Scientist: Let's start with the sequences. The target is gluconokinase from Trichuris, possibly a single domain of it, and the binder is a 63-residue minibinder with three helices.

Target sequence: MALPAGAVDVSHAISGKGLTLILMGVSGSGKSTIGRALSLKLGIPFLDGDDYHSAFNKAKMCRGEPLSDEERAQWLSIMSRLAQQFHVKQQTVIIGCSALKQQYRQRLVGRREQTTWIFYLHVPLEMAQARLSSRTGHFFKPWLLKSQYEILECPSPNEFHTVTVDASQPITAVVNEICTFLKSLNTTAGEIE

Starting binder sequence: NLEEIEEFLKRMYRENRKARRVAKKAMRALKRYKRTGDPAIRRRANFLIQRIKVIVLKARAAQ

This is the structural model for those sequences.
Amino acid sequence: MALPAGAVDVSHAISGKGLTLILMGVSGSGKSTIGRALSLKLGIPFLDGDDYHSAFNKAKMCRGEPLSDEERAQWLSIMSRLAQQFHVKQQTVIIGCSALKQQYRQRLVGRREQTTWIFYLHVPLEMAQARLSSRTGHFFKPWLLKSQYEILECPSPNEFHTVTVDASQPITAVVNEICTFLKSLNTTAGEIE
Amino acid sequence: NLEEIEEFLKRMYRENRKARRVAKKAMRALKRYKRTGDPAIRRRANFLIQRIKVIVLKARAAQ
Repeated sequence: MALPAGAVDVSHAISGKGLTLILMGVSGSGKSTIGRALSLKLGIPFLDGDDYHSAFNKAKMCRGEPLSDEERAQWLSIMSRLAQQFHVKQQTVIIGCSALKQQYRQRLVGRREQTTWIFYLHVPLEMAQARLSSRTGHFFKPWLLKSQYEILECPSPNEFHTVTVDASQPITAVVNEICTFLKSLNTTAGEIE
Repeated sequence: NLEEIEEFLKRMYRENRKARRVAKKAMRALKRYKRTGDPAIRRRANFLIQRIKVIVLKARAAQ
């Protein structure tokens, strides 16, 4: 009952505008779960960045080895190209991508600065770790999570297309917070209470 | 961190005509939060900060 009201308004407000909606965060922050929930609620496709890693990258991560910047650059180029394909068709898309460094976020945004929003899914390390240990997978190793927090460059206030979201909340609350922000894109400054 | 956010808000208040009113509200909310510790006030400040970002990006798109 919580979100049928307003979900149609948000979907109509953004679906034909060619927006790129990026869910960013560490493994265990909920990128895939939240991305699928938003996709279902809004009728917008979700692309999970983890599905676009090369076989080489997947093997390296399964061994517990972090990817280099160059290896990530190839993957980020694929994700940015996908985002561009949706954008030129005026189709809004949700993309899950860790995007832990500012330079990675810049690559994903490219020239689409006015039509891209990055939702940083903030969770404490302990919560991400607990979520990952309850989810088995050959792809991820716990020590990779620690390395992700070590390289994480949290968005600064000056990254204007980023929105920090408290992803320690239940999934429905996180989805609602994101939808509330998206609805606000159609309001003017003078309408803020 | 909080100091970085306060400097951002001061800059928005000083330099951005369209964001000025919202930046003032956000600075007031942060002052109240520092005094009270009320998490609801912190959430309101965060909402206002996000509204400033939308204002800035819309202004850049209108160029």

Where do the two meet?

Colleague: Mostly along the binder's helix 3, with help from helix 1. On the target, the site combines a loop around Pro157, Asn158 and Phe160, strand residues such as Trp117, Val163 and Asp166, and a helix carrying Glu177, Phe181, Ser184 and Leu185. In the starting design, the binder's Phe8 rests on the target's Pro157 and Phe160, Val54 sits against Trp117, Phe181 and Leu185, and Arg51 hydrogen-bonds to Ser184. Everything here, the structures and the binding outcomes alike, is calculated; none of it has been measured.

Scientist: The starting design is the first incumbent, then. How would binding shift if the binder took on Arg21→Gln, in helix 2?

Colleague: It would probably not shift, so the incumbent stays. Neither Arg21 nor Gln21 has a lasting contact with the target. The binder's Arg51 loses its packing on the target's Ile192, with no predicted cost. Giving up a positive charge probably matters little where the side chain meets nothing.

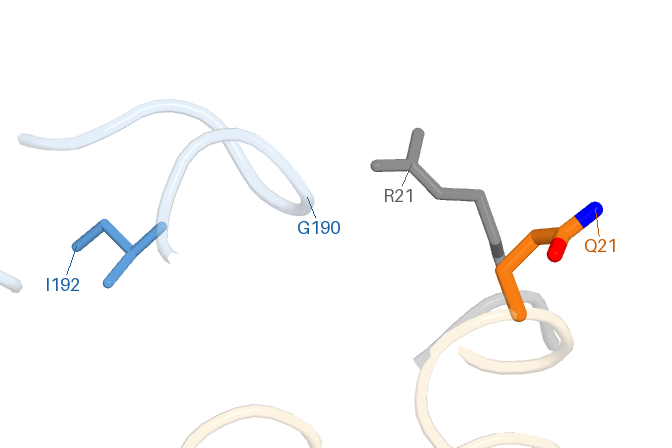
Arg21→Gln in close-up, with the old side chain in gray, the new one in orange and the target's Gly190 and Ile192 in blue. Throughout, dashed lines are the polar contacts of just the one model drawn; the description keeps to bonds found in a majority of the models.

Scientist: Predict the direction in which Met12→Phe, in helix 1, shifts affinity for the target.

Colleague: Downward; affinity likely drops, and the incumbent is kept. Met12 has no steady contact with the target, and the predicted placement of the Phe12 candidate is too uncertain to read contacts from. The bulkier aromatic ring may fit poorly here, but the contacts can't confirm that.

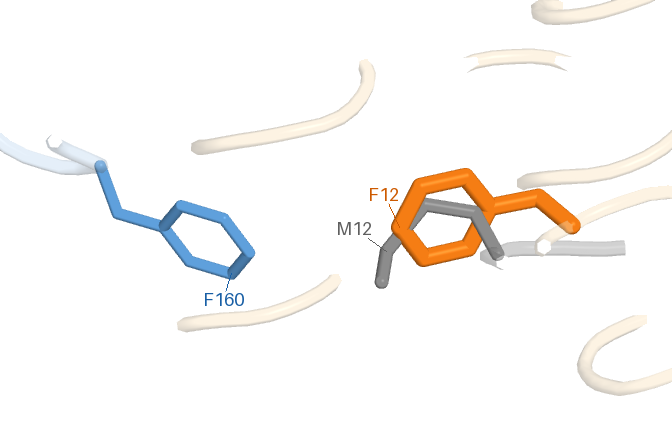
Met12→Phe in close-up, with the target's Phe160.

Scientist: Compared with the incumbent, does Val56→Asn, in helix 3, improve binding?

Colleague: No, predicted binding declines, and the mutation is dropped. Val56 packs on the target's Phe160. The Asn56 candidate has no reliable predicted placement, so its own contacts are unknown. A likely reason is polarity: asparagine is a poorer partner than valine for a greasy aromatic ring.

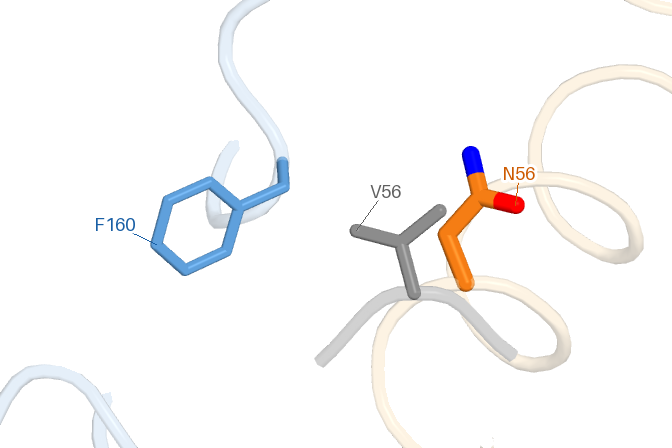
Val56→Asn in close-up, with the target's Phe160.

Scientist: Would you expect Val22→Arg, in helix 2, to destabilise the complex?

Colleague: No, the complex is likely stabilised, and this candidate becomes the incumbent. Val22 only grazes the target's Ile192, while Arg22 brushes Ala189, Gly190 and Glu193. Elsewhere, the binder's Arg43 gains a hydrogen bond to the target's Gln169 and packs against it. A positive charge near the acidic Glu193 may help, though the contact is light.

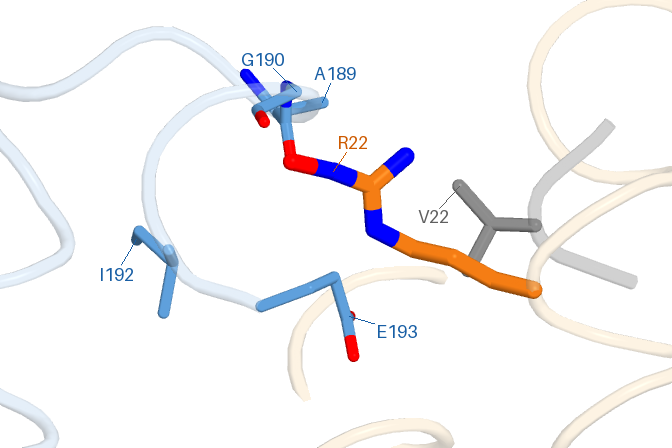
Val22→Arg in close-up, with the target's Ala189, Gly190, Ile192 and Glu193.

Scientist: With Arg22 in place, does Leu57→Met, in helix 3, improve or worsen binding?

Colleague: It improves it, by prediction, and Met57 is carried forward. Leu57 packs on the target's Trp117, Phe160 and His161; Met57 keeps the first two and trades His161 for Gln114. Around it, the binder's Asn46 gains a hydrogen bond to the backbone of Thr164, Gln50 gains one to Glu177, and Lys53 gains one to the backbone of Pro157 while losing one to Thr162. Val54 also loses Trp117, and Ala61 loses Gln114. Methionine is still nonpolar but longer and unbranched, which may suit this patch better.

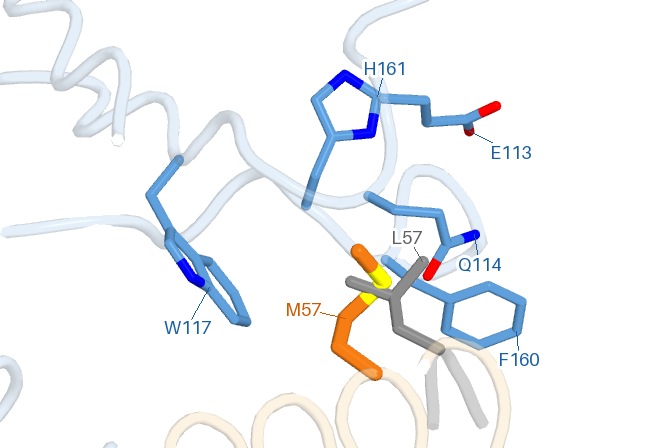
Leu57→Met in close-up, with the target's Glu113, Gln114, Trp117, Phe160 and His161.

Scientist: Is Ile5→Leu, in helix 1, likely to make the binder stickier toward the target?

Colleague: No, its stickiness is likely unchanged, so Ile5 stays. Ile5 lightly touches the target's Pro157, and Leu5 packs on it more firmly. The binder's Met12 also reaches Phe160 and its Phe47 reaches Glu193, but Arg43 loses its packing on Gln169. Isoleucine and leucine are so alike in size and greasiness that a neutral result seems reasonable.

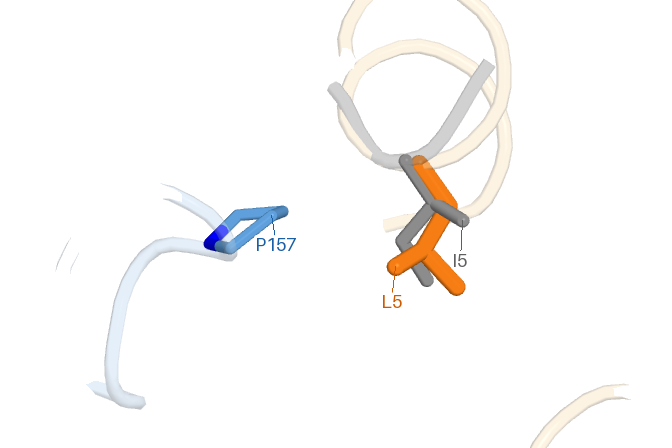
Ile5→Leu in close-up, with the target's Pro157.

Scientist: Next, three mutations at once: Arg11→Ser in helix 1, with Val54→Trp and Lys58→Met in helix 3. How would binding shift?

Colleague: It would likely weaken, and by a large margin; the incumbent stands. Arg11 hydrogen-bonds to the target's Asn158, Val54 packs on Phe181 and Leu185, and Lys58 packs on Leu185 and hydrogen-bonds to the backbone of Leu185 and Thr187. The triple candidate has no dependable predicted placement. Two charged side chains are lost and a much larger one is added, but nothing here separates their effects.

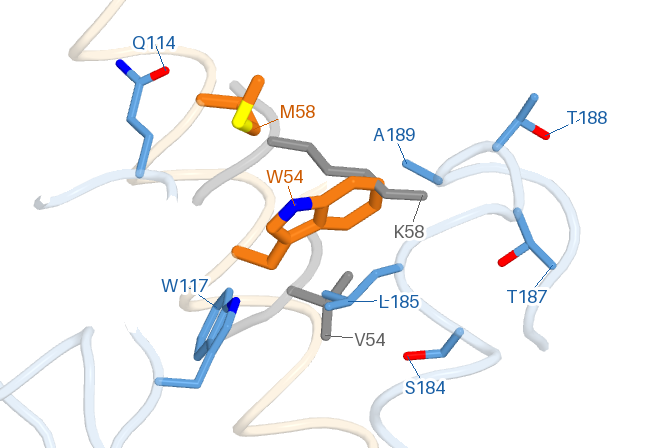
Val54→Trp and Lys58→Met in close-up, with the target's Gln114, Trp117, Ser184, Leu185, Thr187, Thr188 and Ala189.

Scientist: Predict the direction for Ile55→Ala, also in helix 3.

Colleague: Downward; affinity likely drops, and Ile55 is retained. Ile55 packs on the target's Ala189, whereas Ala55 has no steady contact. The binder's Val54 picks up Trp117, but Arg22 loses a hydrogen bond to the backbone of Ile192 and Gln50 loses its bond to Glu177. The smaller side chain probably leaves too little greasy surface to cover Ala189.

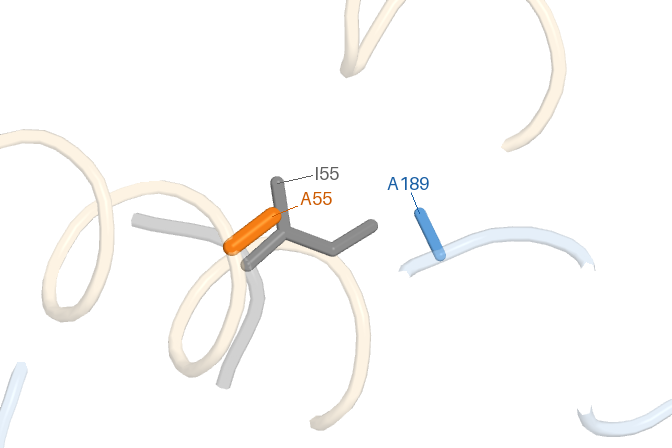
Ile55→Ala in close-up, with the target's Ala189.

Scientist: Going the other way in size, does Ala61→Leu, near the end of helix 3, improve binding over the incumbent?

Colleague: No, predicted binding declines sharply, and Ala61 remains. Ala61 skims the target's Gln114, and Leu61 actually packs on it. Yet three hydrogen bonds vanish elsewhere: the binder's Arg22 to the backbone of Ile192, Asn46 to the backbone of Thr164, and Gln50 to Glu177. The added bulk may disturb the fit, so one more local contact doesn't guarantee a better complex.

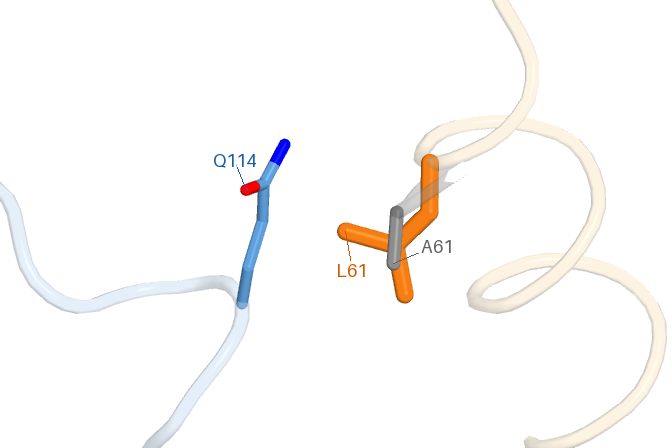
Ala61→Leu in close-up, with the target's Gln114.

Scientist: Now a combination in helix 3: Pro39→Met, Ile49→Glu and Lys58→Arg. Would you expect it to destabilise the complex?

Colleague: No, the complex is likely stabilised, and all three mutations enter the incumbent. Positions 39 and 49 have no steady target contact before or after. Arg58 keeps Lys58's hydrogen bonds to the backbone of the target's Leu185 and Thr187 and adds one to that of Ser184, though it gives up packing on Leu185. The binder's Met57 also regains His161. Arginine's larger charged group may help, but the gain belongs to the set, as no single mutation is isolated.

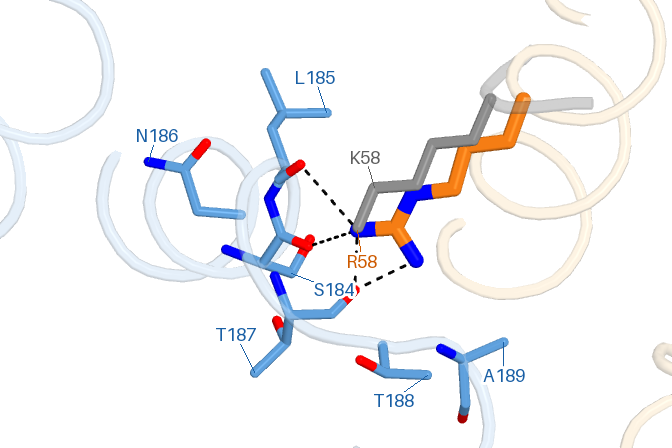
Lys58→Arg in close-up, with the target's Ser184, Leu185, Asn186, Thr187, Thr188 and Ala189.

Scientist: From that new incumbent, does Arg60→His, in helix 3, improve or worsen binding?

Colleague: It worsens it, by prediction, so Arg60 stays. Both side chains pack on the target's Phe160. The backbone of the binder's Ala61 gains a hydrogen bond to Gln114, while Lys53 loses its packing on Trp117. Histidine is smaller and less positively charged than arginine, which may matter, but these contacts don't settle the question.

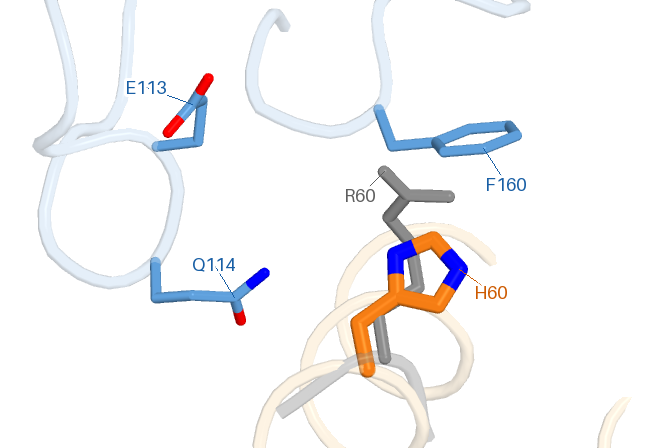
Arg60→His in close-up, with the target's Glu113, Gln114 and Phe160.

Scientist: Is the trio Glu4→Asp, Gln50→Met and Arg60→Tyr likely to make the binder stickier?

Colleague: No, likely unchanged, and the incumbent holds. Asp4 still packs on the target's Pro157, and Tyr60 still packs on Phe160. Met50 keeps Val163 and Phe181 and adds Trp117, but loses Gln50's hydrogen bonds to Glu177 and the backbone of Thr164. The binder's Phe47 gains Thr180 and Phe181, and Arg43 gains Glu177, while Lys53 loses Trp117, Val163 and a hydrogen bond to the backbone of Pro157. Greasy gains may offset polar losses, but the trio can't show what each mutation does alone.

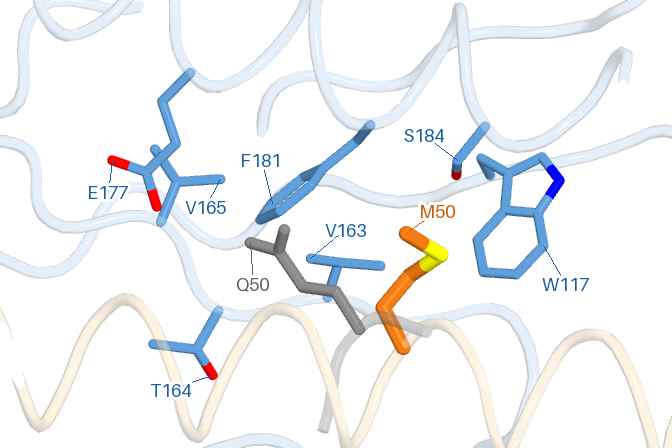
Gln50→Met in close-up, with the target's Trp117, Val163, Thr164, Val165, Glu177, Phe181 and Ser184.

Scientist: Back to position 60 alone. How would binding shift with Arg60→Asp?

Colleague: It would likely weaken, and severely, so Arg60 is kept. Arg60's packing on the target's Phe160 disappears, and Asp60 merely skims Gln114. The binder's Phe47 gains Thr180, but Gln50 loses its hydrogen bond to Glu177, and Lys53 loses both Trp117 and its bond to the backbone of Pro157. A short, negatively charged side chain is probably a poor cover for an aromatic ring.

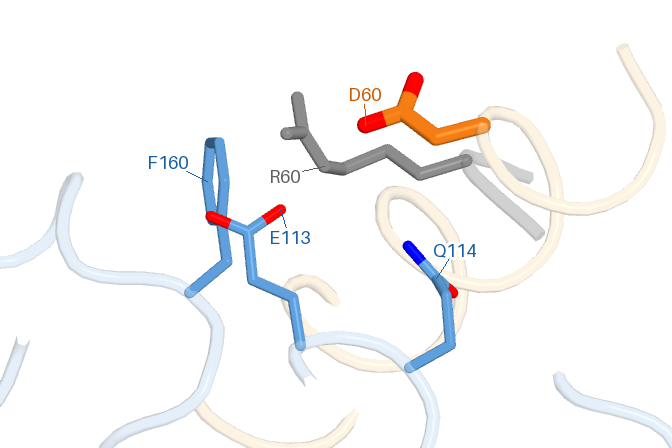
Arg60→Asp in close-up, with the target's Glu113, Gln114 and Phe160.

Scientist: Predict the direction for Met57→Pro, in the middle of the helix 3 contact surface.

Colleague: Downward; affinity likely drops a long way, and Met57 stays. Met57 packs on the target's Gln114, Trp117, Phe160 and His161. The Pro57 candidate can't be placed with any confidence. Proline tends to break or kink helices, so it probably upsets more than its own contacts.

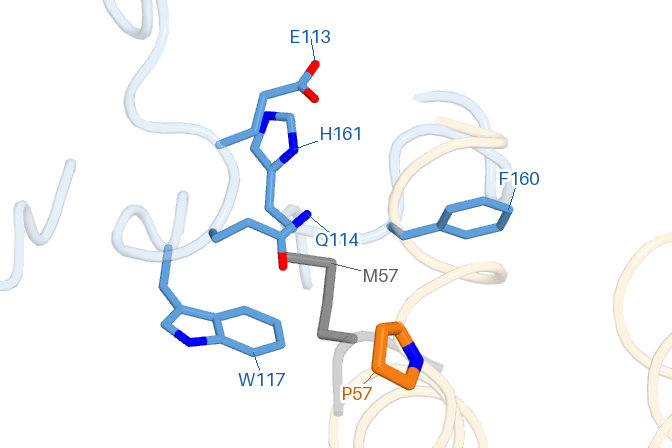
Met57→Pro in close-up, the candidate laid onto the earlier design's pose, with the target's Glu113, Gln114, Trp117, Phe160 and His161.

Scientist: Does Arg43→Tyr, in helix 3, improve on the incumbent?

Colleague: No, predicted binding declines heavily, and Arg43 is retained. Arg43 forms a salt bridge with the target's Asp166 and packs on both Asp166 and Gln169. The Tyr43 candidate's placement is unclear. Tyrosine has no positive charge to pair with Asp166, which is the likeliest reason for the fall.

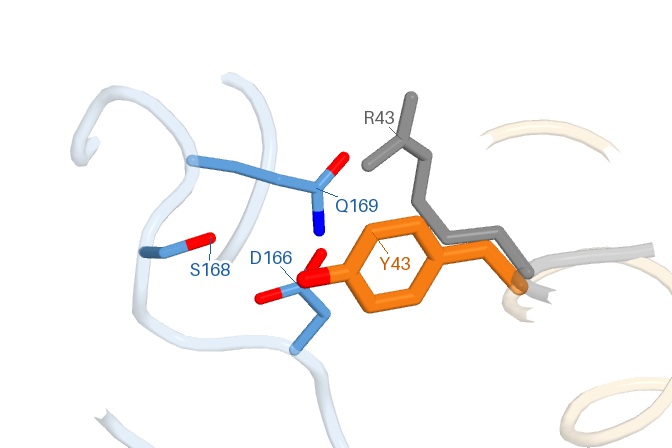
Arg43→Tyr in close-up, the candidate laid onto the earlier design's pose, with the target's Asp166, Ser168 and Gln169.

Scientist: Gln50→Gly removes a whole side chain from helix 3. Would you expect that to destabilise the complex?

Colleague: No, the complex is likely stabilised, and Gly50 joins the incumbent. Gln50 packs on the target's Val163 and Phe181 and hydrogen-bonds to Glu177 and the backbone of Thr164; Gly50 just grazes Val163 and Phe181. In exchange, the binder's Phe47 packs on Thr180 and Phe181. Asn46 now packs on Thr164 but loses its hydrogen bond to that residue's backbone, Arg51 loses Ile192, and Lys53 loses Trp117. The smaller residue may make room for the large aromatic Phe47.

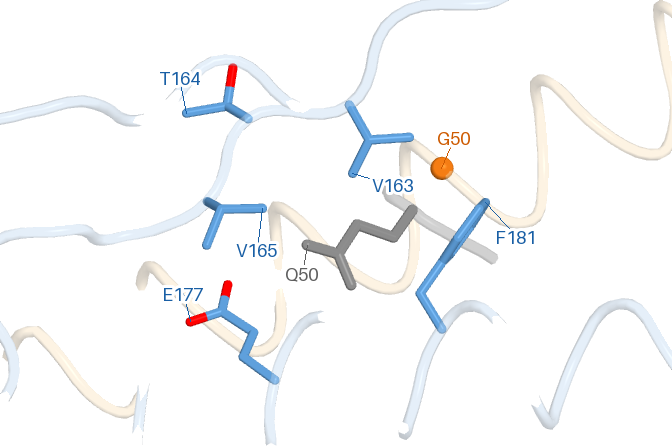
Gln50→Gly in close-up, with the target's Val163, Thr164, Val165, Glu177 and Phe181.

Scientist: With Gly50 in, does Arg58→Glu improve or worsen binding?

Colleague: Neither; it looks neutral, and Arg58 stays. In this incumbent Arg58 packs on the target's Thr188, while Glu58 has no steady contact. Even reversing the charge costs nothing by prediction, so this contact probably contributes little.

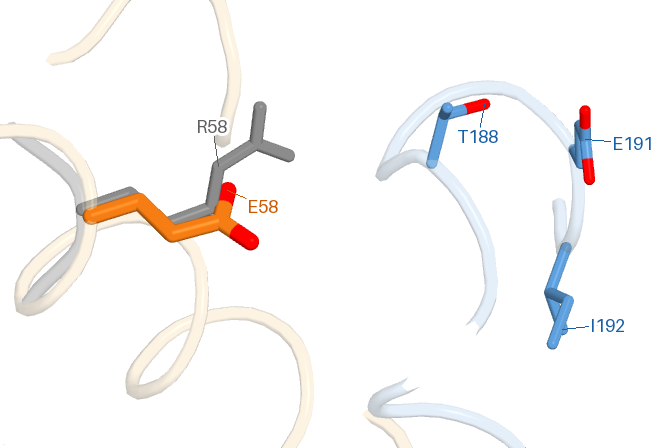
Arg58→Glu in close-up, with the target's Thr188, Glu191 and Ile192.

Scientist: And Phe8→Ala, in helix 1: is the binder likely to be stickier?

Colleague: No, likely far less sticky, so Phe8 is kept. Phe8 packs on the target's Pro157 and Phe160; Ala8 holds on to Pro157 only. The binder's Met57 gains Trp117 and His161 but loses Glu113, which doesn't make up for it. Losing a large aromatic side chain beside Phe160 is the probable cause.

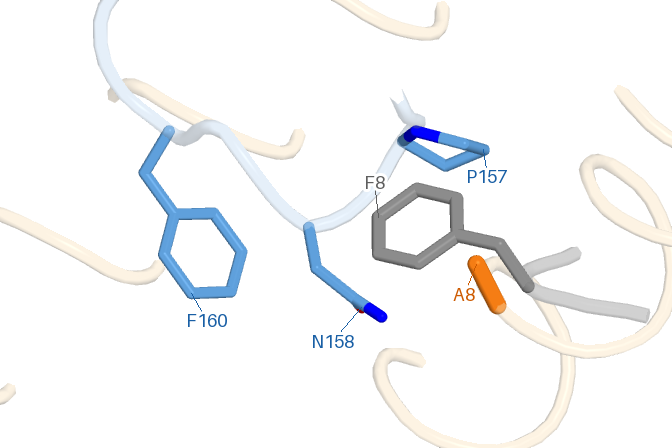
Phe8→Ala in close-up, with the target's Pro157, Asn158 and Phe160.

Scientist: That was the last candidate. Which design is best overall?

Colleague: The incumbent that took on Gly50. It carries Val22→Arg, Pro39→Met, Ile49→Glu, Gln50→Gly, Leu57→Met and Lys58→Arg, and is predicted to bind far better than the starting design.

Final binder sequence: NLEEIEEFLKRMYRENRKARRRAKKAMRALKRYKRTGDMAIRRRANFLEGRIKVIVMRARAAQ

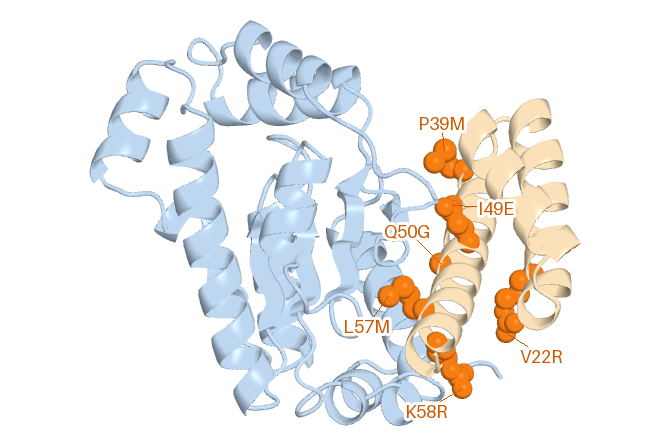
The whole final complex, with the target in pale blue, the binder in pale orange and the side chains that differ from the start as orange spheres.

Scientist: So what does this target want from a binder?

Colleague: The predictions favor a large aromatic at position 8, over the target's Pro157 and Phe160, and a nonpolar side chain at 56, also against Phe160. At 57 they favor a long, unbranched nonpolar residue: methionine over leucine, and never proline. Position 43 needs a positive charge for Asp166. Position 55 should stay greasy and bigger than alanine, while 61 should stay small.

Position 50 does best with glycine, which appears to let Phe47 reach Thr180 and Phe181. At 60, arginine is the safe choice: histidine is worse and aspartate much worse, while tyrosine is tolerated only as part of a neutral trio. Arginine at 22 helps, though its contacts are slight.

Some positions stay open. Position 58 accepts arginine or glutamate equally in the final setting, so its share in the earlier combined gain is doubtful, as are those of 39 and 49. Arg11 and Val54 make sensible contacts, with Asn158 and with Phe181 and Leu185, but they were changed only together with Lys58, so their separate worth is unknown. The main things to avoid are acid or lost bulk over Phe160, a missing positive charge opposite Asp166, and extra bulk at 61.